Scientist: The target is YusO, a putative helix-turn-helix transcriptional regulator from Streptomyces, and the binder is a 73-residue minibinder.

Target sequence: MTAPDADGLLAEQLLRLTRRVHRIQKHHLLQSGLDITPAQSRLLRTLTHYDAPPRMADLAERLEVVPRAVTTLVDGLEASGRVRRVPDPTNRRVIRIEVTDEGRKVLEELHRARRSAAEEILSPLSDGQREILGGLLDTLVDGPPGAERAC

Starting design: SDNLSAAELLEMNAIFDEKLREFLRRGGFDEQLAELEQVYSDFRANPGDPEARAAYIDVMDDFEYIYDLLNGQ

Modelled complex:
């Protein structure tokens, strides 16, 4: 039974929970008065996954958007002082994108909004239910030996 | 990004829209795939409707987030 099996239902429930966390986080961010679009926040978060400032082309590839979309998003973030364009030291025609101190403050606000969203989602659960859920989630996140682990 | 025409917005997302559909299809997320197709179709049919535009943006962003999370972004 493909559609109603327990594993398929659980996978969908996990997707819906993750989506709900994201929607609540977006709502909290909007109410904070932080003038940032969801696409801009995605680019800003993506920048944190690089050890060194990525090229514009690297961002387009990783975000899987057309190069013009990256230009538009970077323009908005740079105008608000959250990123800056810096020239590649080996090829001055290549632009790299660097997170500023203001951009790092925004990333902290994104993190805080995520914590608030998690607290809101957990609020209907009793302390005992939260403990059970925590144990189950620890198993899923840590996984058996050889499973990939989120950093 | 709210300054873009409907055509510009759809063009900017064209590559990722295809990637999201494949992700949802491969994962067996048929309800979510149908939802994405519905908001995409509604926005294309009603490019001047702010509700259709907002629904498309919100759904695309939701699945972008999930896609990025599961693919190590």
């Amino acid at each position: 039974m493909t559609a109603p099996d327990a594993d398929g239902l659980l996978a969908e429930q996990l997707l819906r929970l993750t989506r709900r966390v994201h929607r609540i986080q977006k709502h909290h961010l909007l109410q904070s008065g932080l003038d940032i679009t969801p696409a801009q926040s995605r680019l800003l978060r993506t920048l944190t996954h690089y050890d060194a400032p990525p090229r514009m082309a690297d961002l387009a590839e990783r975000l899987e958007v057309v190069p013009r979309a990256v230009t538009t998003l970077v323009d908005g973030l740079e105008a608000s002082g959250r990123v800056r364009r810096v020239p590649d030291p080996t090829n001055r025609r290549v632009i790299r994108i660097e997170v500023t101190d203001e951009g790092r403050k925004v990333l902290e606000e994104l993190h805080r909004a995520r914590r608030s969203a998690a607290e809101e989602i957990l609020s209907p659960l009793s302390d005992g239910q939260r403990e059970i859920l925590g144990g189950l989630l620890d198993t899923l996140v840590d996984g058996p030996p050889g499973a990939e682990r989120a950093c | 990004s709210d300054n873009l025409s409907a055509a510009e917005l759809l063009e900017m997302n064209a590559i990722f829209d295809e990637k999201l559909r494949e992700f949802l299809r491969r994962g067996g997320f048929d309800e979510q795939l149908a939802e994405l197709e519905q908001v995409y179709s509604d926005f294309r049919a009603n490019p001047g409707d702010p509700e259709a535009r907002a629904a498309y943006i919100d759904v695309m962003d939701d699945f972008e987030y999930i896609y990025d999370l599961l693919n190590g972004q």

Where does the binder sit?

Colleague: Its second and third helices lie against a helical stretch of the target from A11 to K26. Its first helix meets the target loop E64 to V66, with target R42 nearby. Every structure and binding outcome here comes from computation, not experiment.

Scientist: Taking the start as the working design, what does E31Y/F63Q do?

Colleague: This step is predicted to impair binding. Binder E31, in helix 2, sits near the like-charged target E12, while F63, in helix 3, rests against target R19. Losing that ring may cost more than easing the repulsion gains, but the variant has no reliable placement and the edits cannot be separated.

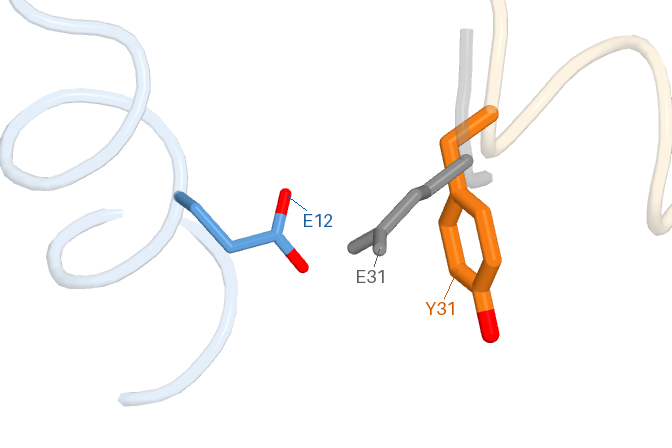
E31Y beside target E12, with the old side chain gray, the new one orange and target residues blue. Here and below, any dashes link polar atoms that lie close in one sampled model; the text goes by what most predictions agree on, which may be fewer bonds.

Scientist: What about F16I/D61L?

Colleague: It is predicted to bind worse. Binder F16, in helix 1, touches target R42 and E64. Binder D61, in helix 3, hydrogen-bonds to target H22 and forms a salt bridge with K26. Leucine can make neither polar link, though with the new pose uncertain, either edit could be responsible.

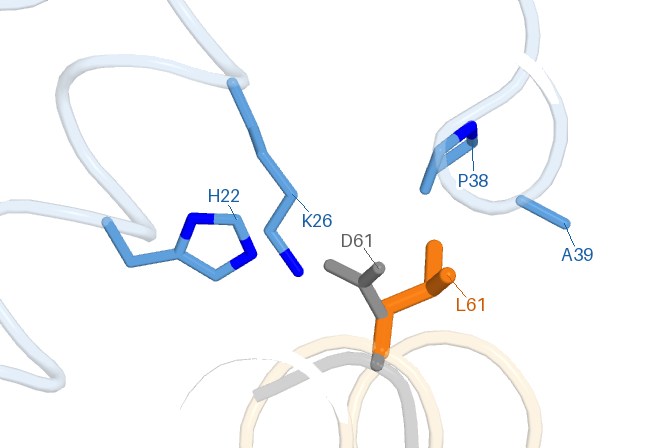
D61L laid onto the earlier pose, near target H22, K26 and P38.

Scientist: And E31G on its own?

Colleague: Predicted binding is about the same, so the working design stays. Glycine removes the acid near target E12 and makes no lasting contact. That suggests the repulsion costs little, or that glycine's flexibility offsets the relief.

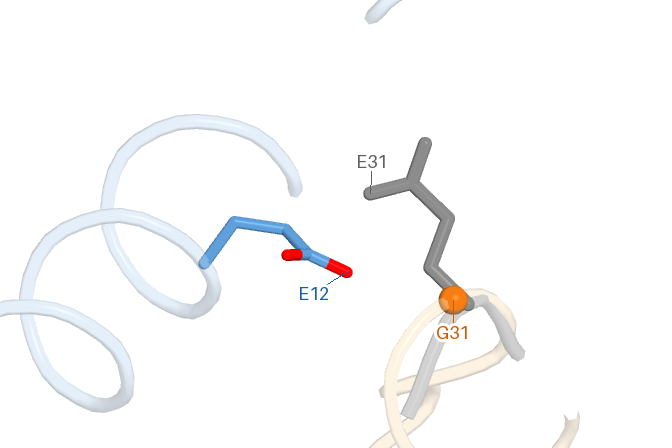
E31G beside target E12.

Scientist: How does Q32S, next along helix 2, fare?

Colleague: By the model, it is about as likely to bind, and it is not kept. Glutamine hydrogen-bonds to target E12 and lies against E12 and L15. The shorter serine loses that packing but still hydrogen-bonds to E12, which also gains bonds to the binder backbone at positions 30 to 32. These changes may cancel.

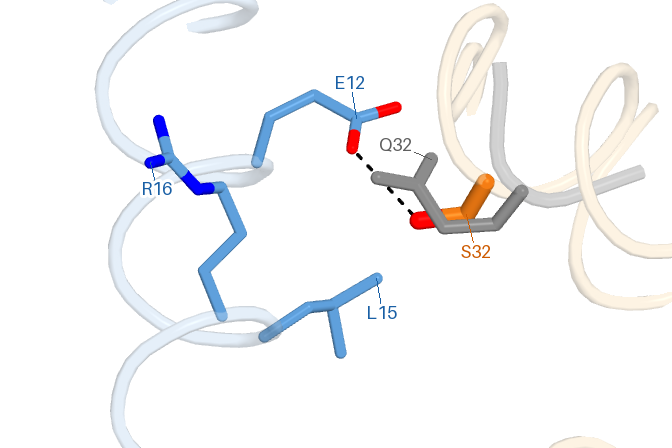
Q32S with target E12, L15 and R16.

Scientist: What happens with E11F in helix 1?

Colleague: It is predicted to bind far worse. Binder E11 only grazes target V66, and the variant cannot be placed with confidence, so the contacts don't explain the size of the drop. A bulky, uncharged ring may fit poorly beside this loop.

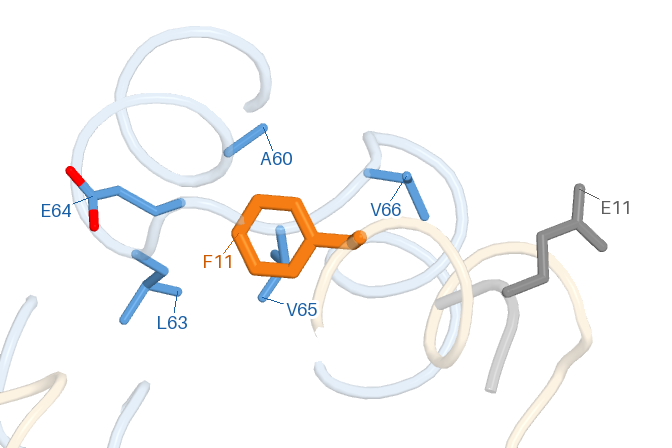
E11F laid onto the earlier pose, near target L63, E64, V65 and V66.

Scientist: And D62Y/Y65H in helix 3?

Colleague: The pair is predicted to impair binding. Binder D62 forms salt bridges with target R19, R23 and K26. Binder Y65 lies against target T18 and H22 and hydrogen-bonds to R114. No dependable pose emerges afterward. Removing an acid from that basic patch is a plausible cost, but so is shrinking the ring at 65.

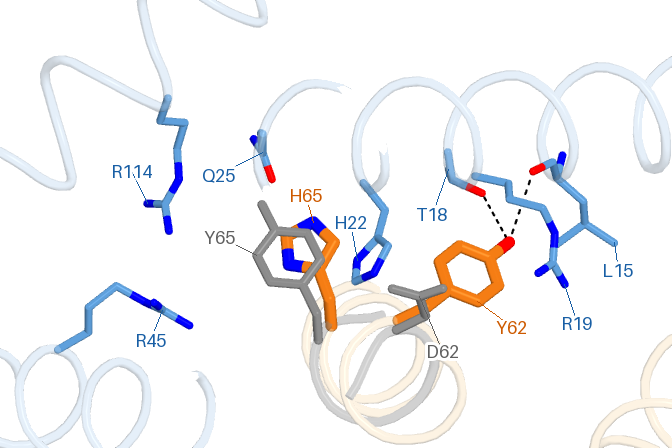
D62Y/Y65H with target T18, R19, H22 and R114.

Scientist: What does the step F29K give?

Colleague: A design that is less likely to bind, by the model. From a binder loop, F29 covers target A11, E12 and L15. Lysine could in principle pair with E12, but the variant's position is unresolved. This partly hydrophobic patch probably suits a ring better than a charge.

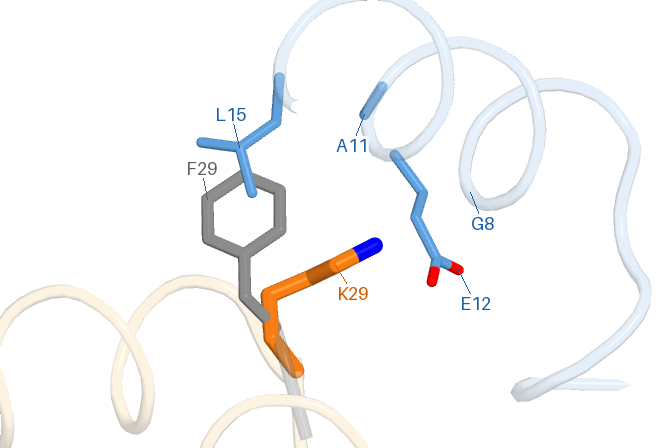
F29K laid onto the earlier pose, near target A11, E12 and L15.

Scientist: How about V59R in helix 3?

Colleague: It is predicted to bind worse. The valine only brushes target R19, and the arginine variant has no trustworthy pose. Repulsion from target R19 and R23 is conceivable, as is a poor fit for the longer side chain.

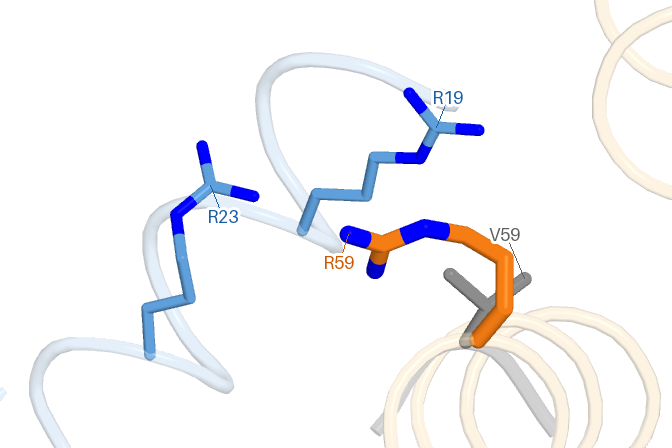
V59R with target R19 and R23.

Scientist: And V59M at the same position?

Colleague: That too is predicted to impair binding, again without a settled pose. Methionine is neutral, so charge cannot explain both results. Both replacements are longer than valine, which suggests that this position prefers a compact side chain.

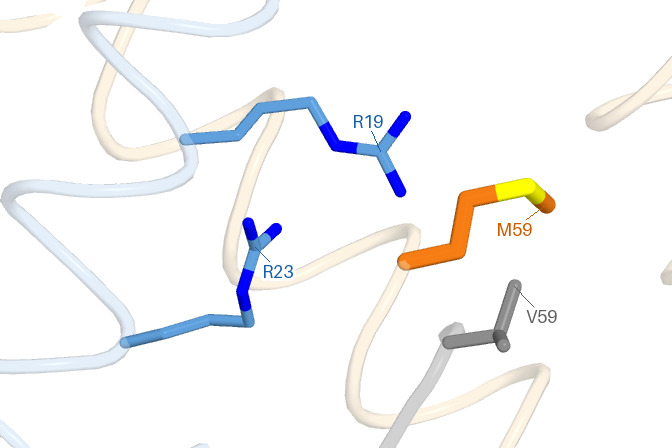
V59M with target R19 and R23.

Scientist: What does F16M do in helix 1?

Colleague: It is predicted to bind far better and becomes the working design. Phenylalanine lies against target R42 and E64. Methionine gives up the R42 contact and keeps the one with E64, and its backbone now hydrogen-bonds to the backbone of that target residue. A slimmer, flexible side chain plausibly lets the main chains approach each other, so an edit can encourage a bond that its side chain takes no part in.

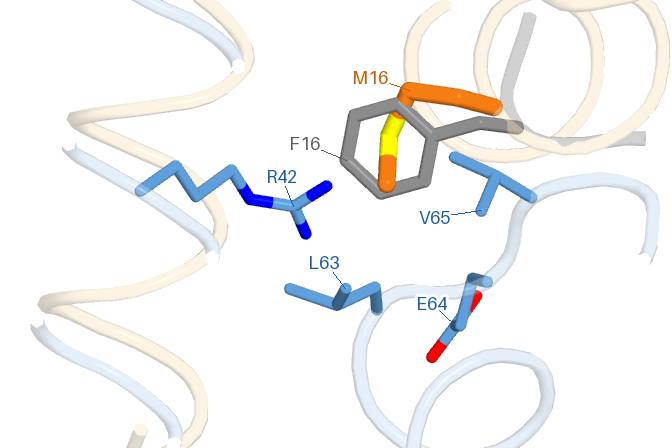
F16M with target R42, L63, E64 and V65.

Scientist: With M16 carried forward, what about Y67R/G72Q?

Colleague: The model makes it far less likely to bind. Binder Y67, in helix 3, both touches and hydrogen-bonds to target E64, while G72, in the tail, just reaches target R62. Arginine might be expected to pair with the glutamate, but no convincing pose supports that. Losing the tyrosine ring or the glycine's flexibility could each matter.

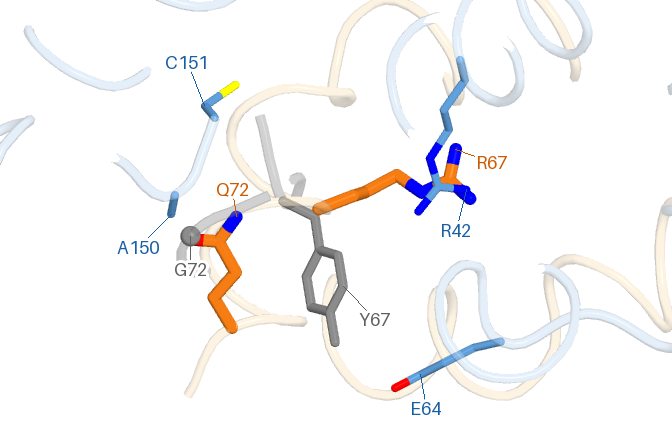
Y67R/G72Q with target R42 and E64.

Scientist: How does I66L in helix 3 compare?

Colleague: It is predicted to bind worse. Leucine meets the same target residues as isoleucine, L15, T18 and R19, and binder Q73 even gains a hydrogen bond to target H49. The contacts don't account for the loss, though isoleucine's branching may fit the surface more closely.

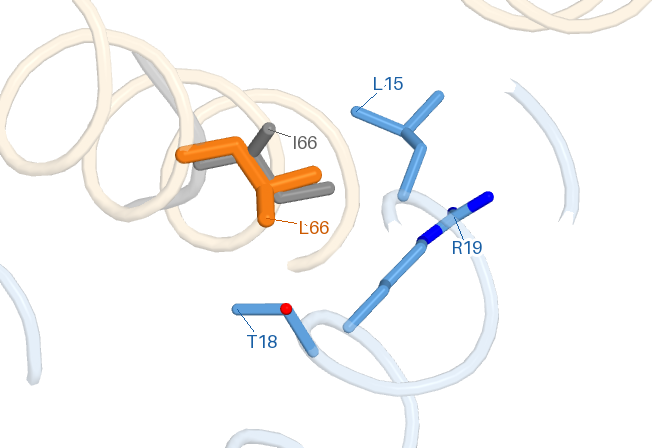
I66L with target L15, T18 and R19.

Scientist: What comes of D61S?

Colleague: Predicted binding is essentially unchanged, and the working design keeps D61. Serine still touches target P38, trades the K26 salt bridge for a hydrogen bond, and loses H22. Its neighbors appear to compensate: binder D58 now pairs with target K26, and binder D62 hydrogen-bonds to target H22. Binder M16 also loses its packing against target E64.

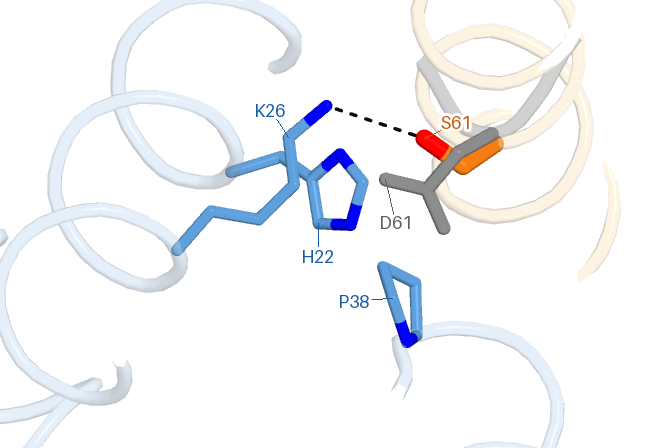
D61S with target H22, K26 and P38.

Scientist: And the step F29L/E31Q?

Colleague: It is predicted to impair binding. In the working design, F29 covers target A11 and L15, whereas leucine reaches only L15. Glutamine removes the like charge near target E12, and salt bridges appear from binder E11 to target R68 and from binder K19 to target E64. Since removing the acid with E31G makes little difference, the lost ring is the likelier cause, though it is not isolated.

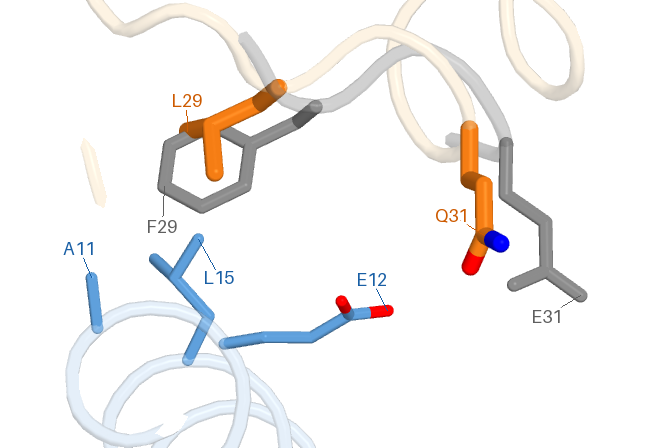
F29L/E31Q with target A11, E12 and L15.

Scientist: What about E11Y/M16Y?

Colleague: That design is predicted to bind far worse and has no clear placement. Binder E11 lightly touches target V66 and R68, and M16 holds the backbone bond to target E64. Both edits put rings beside the target loop. The result agrees with the earlier single edits at 11 and 16, but their shares here are unknown.

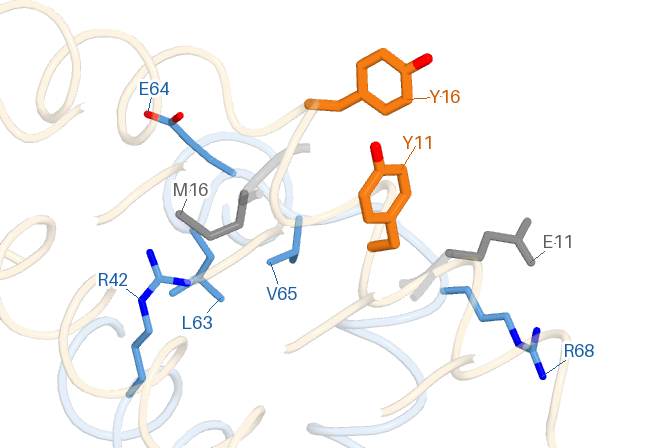
E11Y/M16Y laid onto the earlier pose, near target R42, E64, V65 and R68.

Scientist: Staying in helix 1, what does M12E/I15P do?

Colleague: It is far less likely to bind, by the model. Binder M12 lies across target V66, A69 and T72, and I15 across target E64, V65 and V66. Glutamate brings charge to a largely nonpolar surface, and proline tends to break helices. Either could undo this contact, and there is no reliable pose to distinguish them.

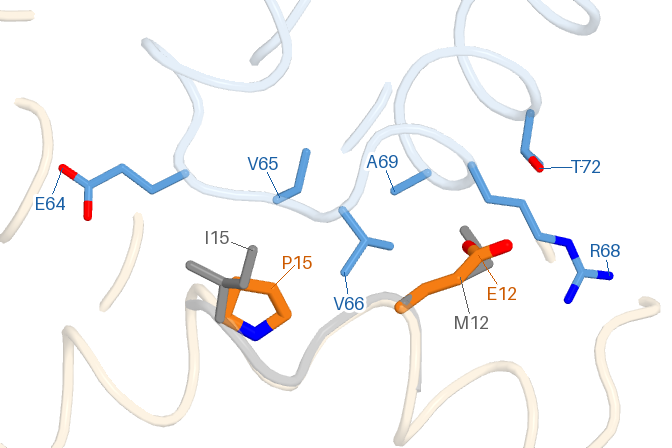
M12E/I15P laid onto the earlier pose, near target E64, V65, V66, A69 and T72.

Scientist: And M12E/D68E?

Colleague: This pair is predicted to bind worse. The glutamate at binder position 12 keeps target V66 and A69, loses T72 and gains a salt bridge to R68. In helix 3, binder D68 pairs with target R42, and the longer glutamate reaches R45 as well. However, target E64 loses its backbone bond with binder M16 and its packing with binder Y67. The added charge pairs apparently do not make up for a looser hold on the loop.

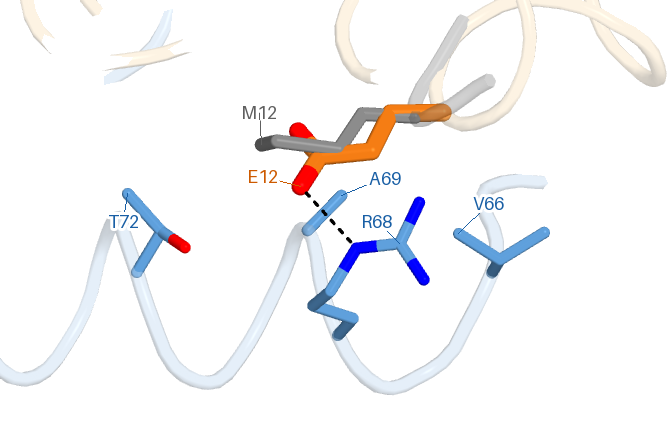
M12E with target V66, R68, A69 and T72.

Scientist: What does D68E do alone?

Colleague: It is predicted to impair binding. The salt bridge to target R42 survives, but binder M16 loses both its backbone bond and its packing with target E64, and binder M12 loses target T72. The extra methylene may shift the binder enough to disturb helix 1. So the previous loss cannot simply be assigned to M12E.

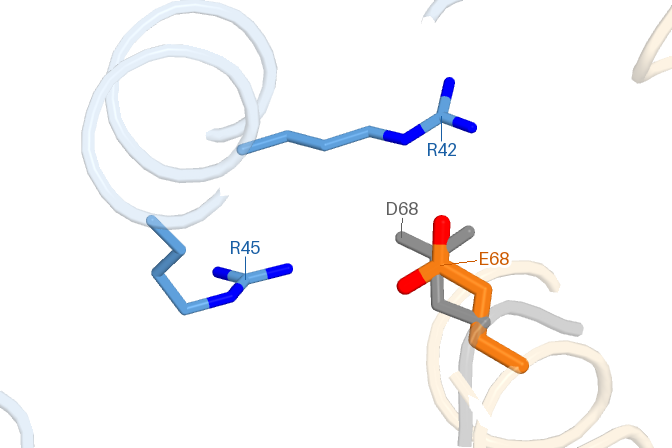
D68E with target R42 and R45.

Scientist: How about L69V/L70F, near the end of helix 3?

Colleague: This step is predicted to improve binding, and both edits join the working design. Binder L69 only skims target T18, and L70 has no consistent contact. Now valine rests against T18, and phenylalanine reaches target L14 and L15. Extending the hydrophobic contact along the target helix probably helps, though neither edit can be credited alone.

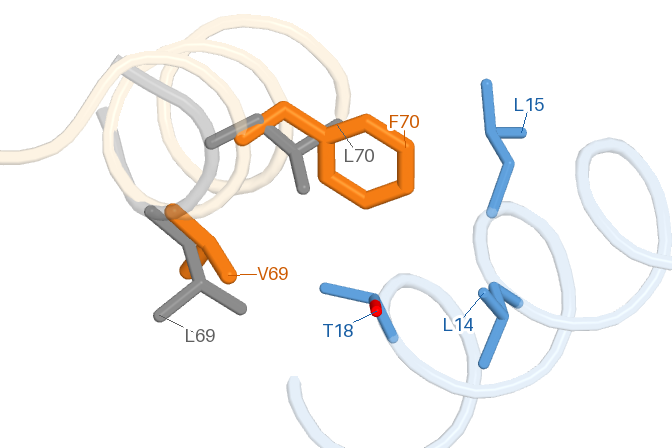
L69V/L70F with target L14, L15 and T18.

Scientist: Which design comes out best overall?

Colleague: The one carrying F16M/L69V/L70F. It is predicted to bind far better than the start, and its interface is modelled with confidence.

Final design: SDNLSAAELLEMNAIMDEKLREFLRRGGFDEQLAELEQVYSDFRANPGDPEARAAYIDVMDDFEYIYDVFNGQ

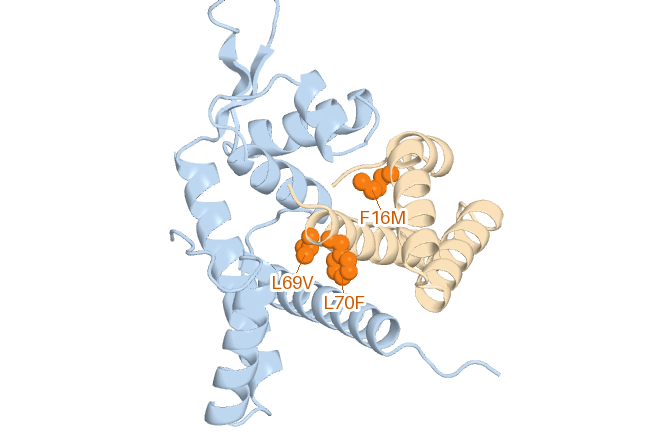
The whole final complex, with the target pale blue, the binder pale orange and the side chains changed by F16M/L69V/L70F as orange spheres.

Scientist: What does this target want from a binder?

Colleague: At the target's E64 to V66 loop, the predictions favor a flexible methionine at binder position 16 with its backbone hydrogen bond, supported by nonpolar M12 and I15 and the ring and hydroxyl of Y67. Along the target helix from A11 to R19, they favor closely fitted hydrophobic binder residues: aromatic F29, branched I66, and V69 together with F70. Acids face the target's basic residues, with binder D62 at target R19, R23 and K26, and the short binder D68 at target R42. The evidence for binder positions 12, 15, 62 and 67 comes only from paired edits, while positions 31, 32 and 61 each tolerate a small replacement.

The predictions argue against rings at binder positions 11 and 16, longer side chains at 59 and 68, lysine at 29, and probably proline in helix 1. They also favor preserving the packing and the backbone bond to the target loop over collecting extra salt bridges.